The nanobody covers a patch of an ABM domain-containing protein from Pseudomonadota, where two helical stretches and their neighbouring loops present a mix of aromatic rings, small side chains and charges. The structures and effects on binding described here are presumably sensible estimates from a structure prediction model, and none has been measured.

The target sequence is: MILRLWRGRIRTADRQAYADYIGETGGADYRSTPGNLGFQMLFRDLGDGRSEVTTLSWWRTLEDITAFAGADIALARYYPEDDRFLLDRPREVEHHEVSADSLFSPPSPARRDDQRSGAT

The starting nanobody, numbered sequentially along its chain, is: QVQLQESGGGLVQAGGSLRLSCAASGRTSIIGAMGWFRQAPGKEREFVATINLNDGSTYYTDSVKGRFTISRDNAKNTVYLQMNSLKPDDTAVYYCAARFSAFNLEMTERQIAYWGQGTQVTVSS

CDR3 supplies most of the interface. Its Phe100 lies against the target's Glu24, Thr25, Ala28 and Tyr79, while Phe103 nestles among Phe68, Ala69, Arg77, Tyr78 and Tyr79. Ser101 hydrogen-bonds to the target's Asp29, and Asn104, Arg110 and Gln111 bond to the backbone of its Thr66, Arg31 and Ala67, respectively. From CDR1, Arg27 forms a salt bridge with the target's Glu24, and Ser29 a hydrogen bond with its Glu81. Every swap is in the nanobody, and each trial is built on and compared with the parent, the best design so far.

Trial 1 combines S101G and F103L, for a large predicted loss. The model cannot place this variant with confidence, so only the old contacts are a guide. Glycine lacks the hydroxyl that Ser101 offers near the target's Asp29, and leucine probably covers less of the surface around Phe68 and Tyr79 than a flat ring does. The two effects cannot be separated here.

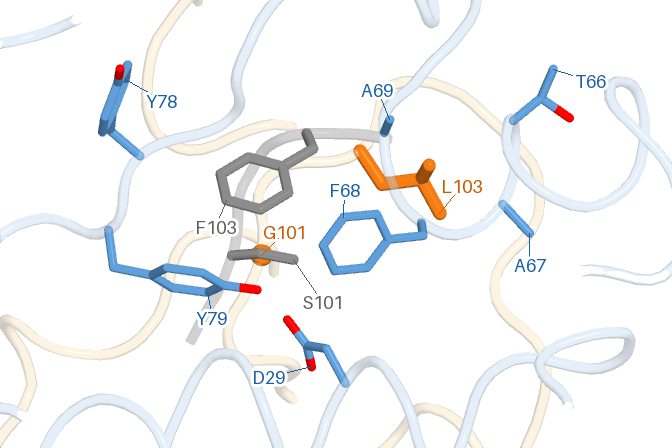
F103L and S101G near the target's Asp29, Phe68 and Tyr79, with old side chains in gray, new ones in orange and target residues in blue. Dashes in these pictures mark polar contacts in a single prediction; the text goes by what most predictions agree on, which may be fewer bonds.

With F100I, F103T and N104S in trial 2, predicted binding is sharply reduced, and again no reliable pose emerges. Both rings flanking the target's Tyr79 give way to smaller, branched side chains, and serine may be too short for Asn104's bond to the Thr66 backbone. Any of these could contribute.

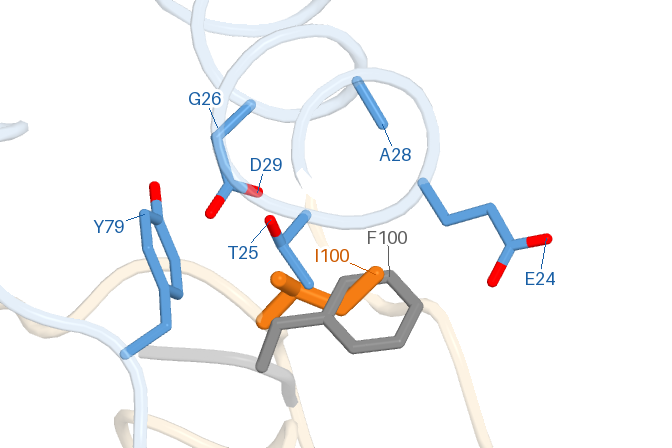
F100I beside the target's Glu24, Thr25, Ala28 and Tyr79.

Trial 3 pairs I31V with F100N, and the modelled interaction gets much weaker, with no dependable placement. Ile31 only grazes the target's Pro80, so I suspect position 100, where a small polar amide replaces a broad ring lying along the helix.

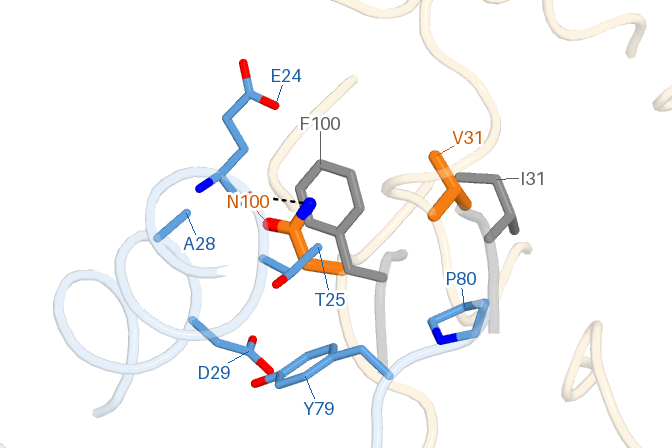
F100N and I31V with the target's Glu24, Thr25, Tyr79 and Pro80.

R27K and N104R, in trial 4, are predicted to be very damaging, leaving the pose uncertain. Lysine keeps the charge that pairs with the target's Glu24. The more drastic change is at 104, where a long, charged arginine may be unable to reproduce the short amide's bond to the Thr66 backbone.

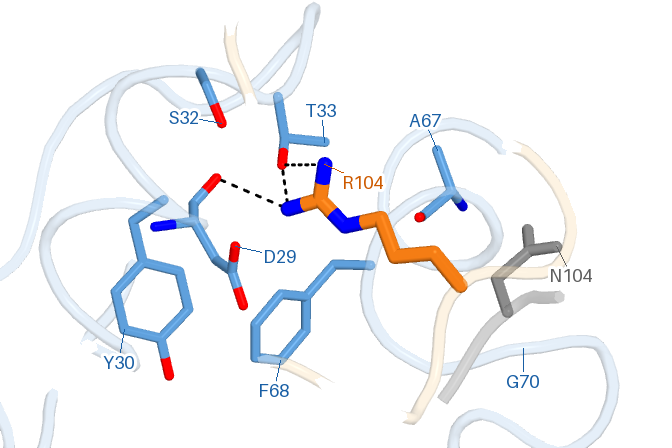
N104R near the target's Asp29, Ala67, Phe68 and Gly70.

Trial 5 brings R27H, G32N and F103L, and the variant is far less likely to bind, by the model, which finds no convincing arrangement. Histidine is short and mostly neutral, a poor stand-in for a salt bridge to the target's Glu24. Asparagine adds bulk where Gly32 brushes the target's Pro80, and position 103 again loses its ring. All are plausible causes.

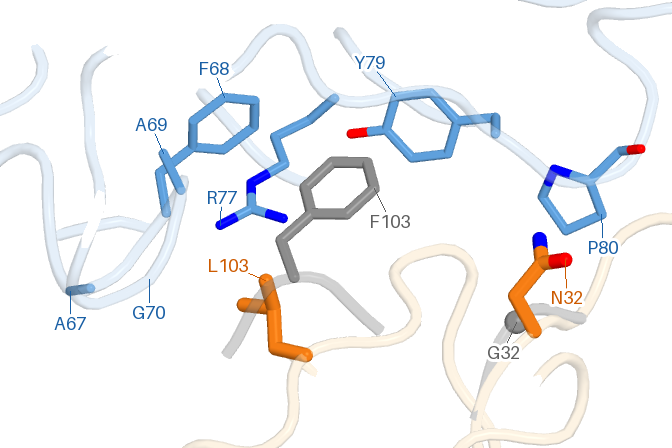
F103L and G32N near the target's Phe68, Tyr79 and Pro80, with the variant laid onto the parent's pose.

In trial 6, F100Y, S101G and M107I give a predicted gain. Tyr100 keeps the phenylalanine's contacts with the target's Glu24, Thr25, Ala28 and Tyr79. Gly101 gives up serine's contact with Tyr79 but still bonds to Asp29, through its backbone. Neither methionine nor isoleucine at 107 touches the target steadily, while the binder's Asn104 now also rests against the target's Gly70. Perhaps the loop settles a little differently, though no single swap can take the credit. Glycine's acceptability here points to F103L as the likelier problem in trial 1. This variant becomes the parent.

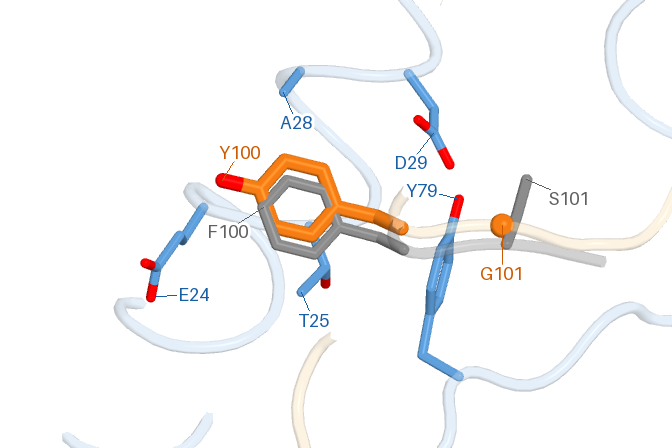
F100Y and S101G beside the target's Glu24, Ala28, Asp29 and Tyr79.

Trial 7 makes I30L and R110A, and predicted binding falls steeply, with no trustworthy pose. In the parent, Arg110 bonds to the backbone of the target's Arg31 and Ser32 and leans on Ser32 and Pro34. Alanine has neither the reach nor the side-chain donors for this. Ile30 only skims the target, making R110A the stronger suspect, although leucine could also reshape CDR1.

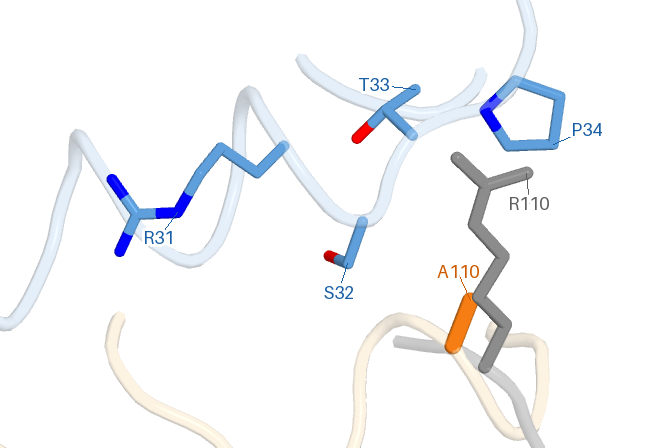
R110A by the target's Arg31, Ser32, Thr33 and Pro34, with the variant laid onto the parent's pose.

For trial 8 the swaps are R99K and E106K, and the modelled interaction gets stronger. Lys99 preserves the salt bridge that Arg99 makes with the target's Asp29, and position 106 has no steady contact before or after. The contacts do not explain the gain, though a more positive CDR3 might suit a patch bearing several acidic residues. Both swaps are carried forward.

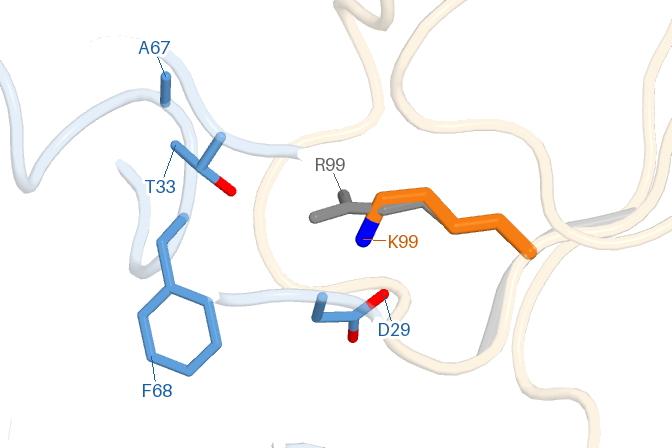
R99K with the target's Asp29, Thr33, Ala67 and Phe68.

N52D and I112V, in trial 9, are predicted to be advantageous. Neither position, in CDR2 and CDR3 respectively, has a lasting contact with the target in either design. An indirect effect on loop shape is possible, but the interface offers no explanation. The pair joins the parent.

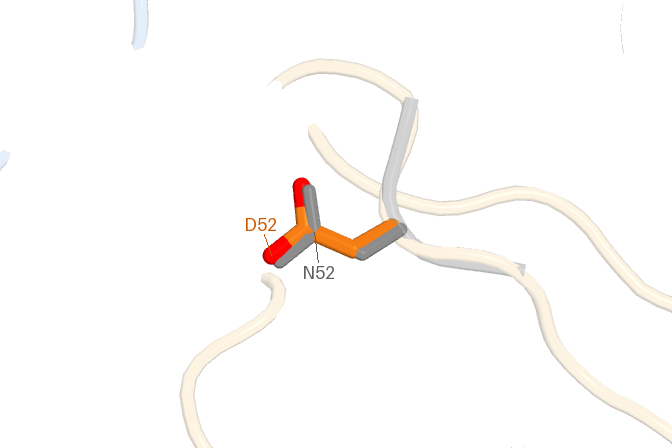
N52D, with no target residue close enough to be drawn.

Trial 10 introduces F103Y, N104I and Q111Y, at a heavy predicted loss and without a secure pose. Tyrosine keeps the ring at 103 but adds a hydroxyl that the site may not accommodate. Isoleucine cannot make Asn104's side-chain bond to the target's Thr66, and a bulky tyrosine is unlikely to copy Gln111's bond to the Ala67 backbone. With all of that changed together, the Phe-to-Tyr swap cannot be judged alone.

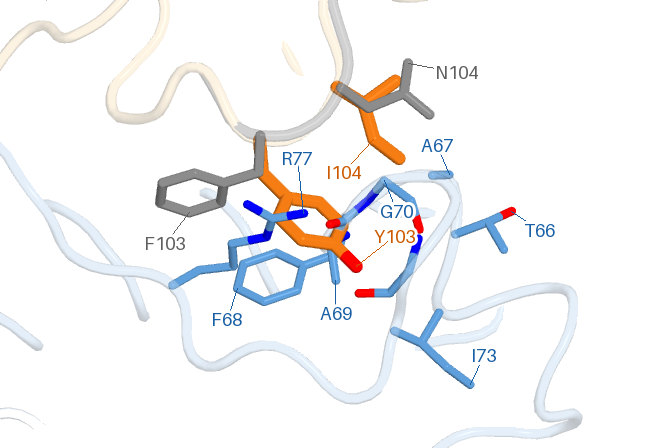
F103Y and N104I near the target's Thr66, Phe68, Gly70 and Arg77, with the variant laid onto the parent's pose.

With S29L, F103L and Y114E in trial 11, predicted binding is greatly reduced and the placement is unreliable. Leucine at 29 cannot keep the serine's hydrogen bond to the target's Glu81, and glutamate at 114 brings a like charge near Glu24, which Tyr114 lightly touches. F103L has now accompanied a large predicted loss with three different sets of partners, which suggests that the ring matters.

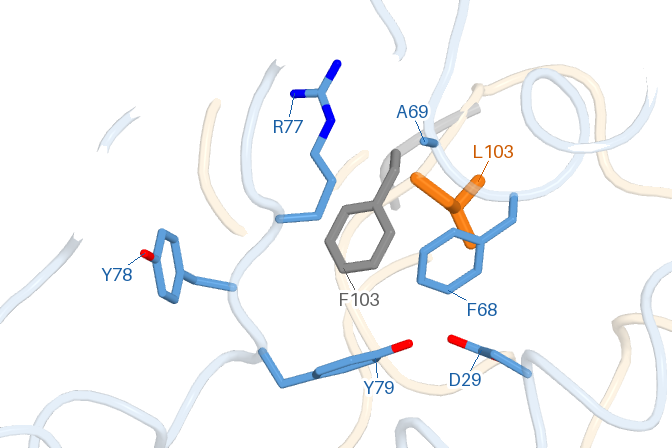
F103L among the target's Phe68, Ala69, Arg77 and Tyr79, with the variant laid onto the parent's pose.

Trial 12 tests S29A, I30E and K99R, which make the nanobody much less likely to bind, by the model. No pose is well supported. Arginine at 99 pairs with the target's Asp29 in earlier designs, so the CDR1 swaps seem more responsible. Alanine removes the hydroxyl that bonds to the target's Glu81, and glutamate at 30 would sit close to both Glu24 and Glu81, inviting repulsion.

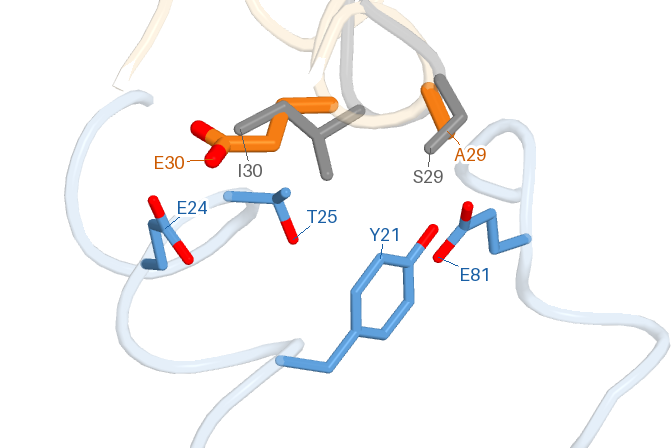
I30E and S29A near the target's Tyr21, Glu24, Thr25 and Glu81, with the variant laid onto the parent's pose.

In trial 13, R27K and N104S give a predicted loss. This time the contacts can be read. Lys27 keeps the salt bridge to the target's Glu24, whereas Ser104 loses both the Thr66 backbone bond and the Gly70 contact, and rests against Ala67 instead. The shorter side chain at 104 is therefore the more likely cause, and the surviving bridge also casts suspicion on N104R in trial 4.

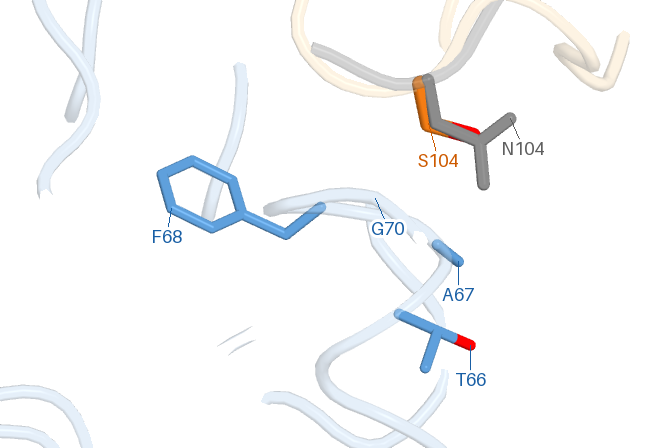
N104S beside the target's Thr66, Ala67, Phe68 and Gly70.

Y100D, N104D and Y114F, in trial 14, make the modelled interaction far weaker and the pose doubtful. Aspartate at 100 replaces a ring with a negative charge near the target's Glu24. At 104 it keeps asparagine's shape but lacks the amide donor that presumably engages the Thr66 carbonyl. Losing a hydroxyl from the peripheral Tyr114 looks minor by comparison.

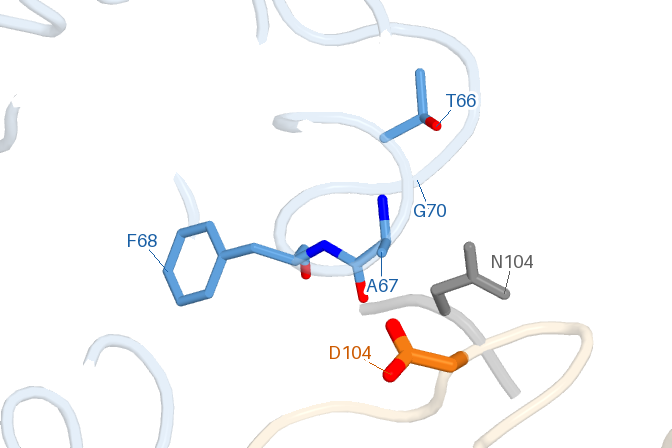
N104D by the target's Thr66, Ala67, Phe68 and Gly70, with the variant laid onto the parent's pose.

Trial 15 couples Y100F with N104D and is predicted to be severely damaging, with no settled pose. Phenylalanine at 100 makes the same contacts as tyrosine in the starting design, so N104D is the probable culprit. A carboxylate facing a backbone carbonyl would turn a hydrogen bond into an unfavourable pairing of acceptors.

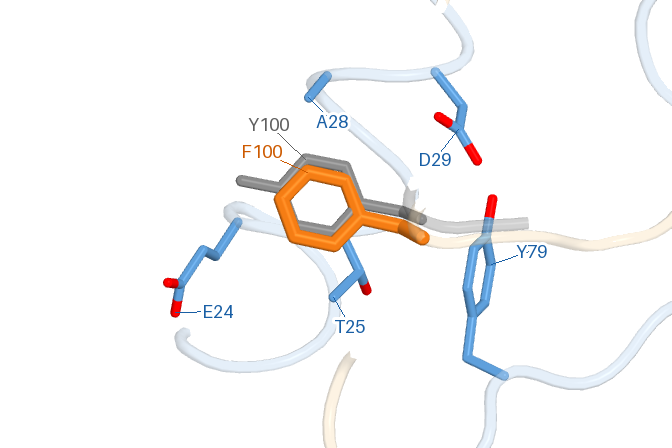
Y100F beside the target's Glu24, Thr25, Ala28 and Tyr79.

The best design overall is the one from trial 9, carrying N52D, R99K, F100Y, S101G, E106K, M107I and I112V. Its interface is confidently modelled, and its predicted binding is much improved over the start.

Its sequence is: QVQLQESGGGLVQAGGSLRLSCAASGRTSIIGAMGWFRQAPGKEREFVATIDLNDGSTYYTDSVKGRFTISRDNAKNTVYLQMNSLKPDDTAVYYCAAKYGAFNLKITERQVAYWGQGTQVTVSS

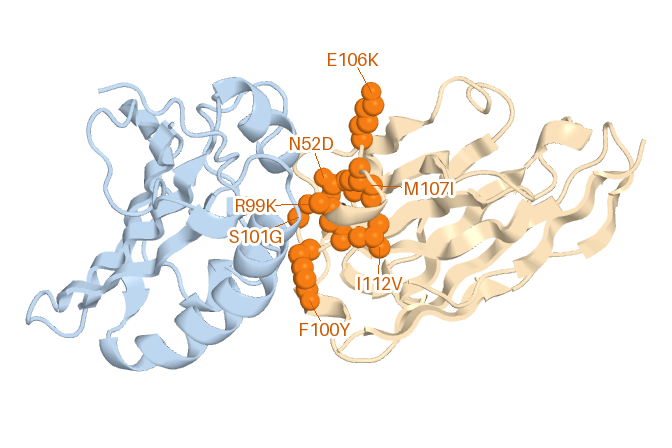
The final complex, with the target in pale blue, the nanobody in pale orange and side chains that differ from the start as orange spheres.

For this target, the predictions favor a binder with aromatic rings on either side of the target's Tyr79: tyrosine or phenylalanine at 100, along the helix, and phenylalanine at 103, by Phe68 and Tyr78. They favor Asn104, Arg110 and Gln111 as hydrogen-bond partners for the target's backbone. The target's acidic residues are met by a positive side chain at 27 for Glu24, another at 99 and the backbone of Gly101 for Asp29, and the Ser29 hydroxyl for Glu81. Since swaps always come in groups, these assignments remain inferences. The designs that fare worse in the model argue against giving up either ring, replacing Asn104, trimming Arg110 or putting acidic side chains near Glu24 and Glu81. The predicted gains come with conservative changes at the interface and swaps at positions with no steady contact, leaving those anchors intact.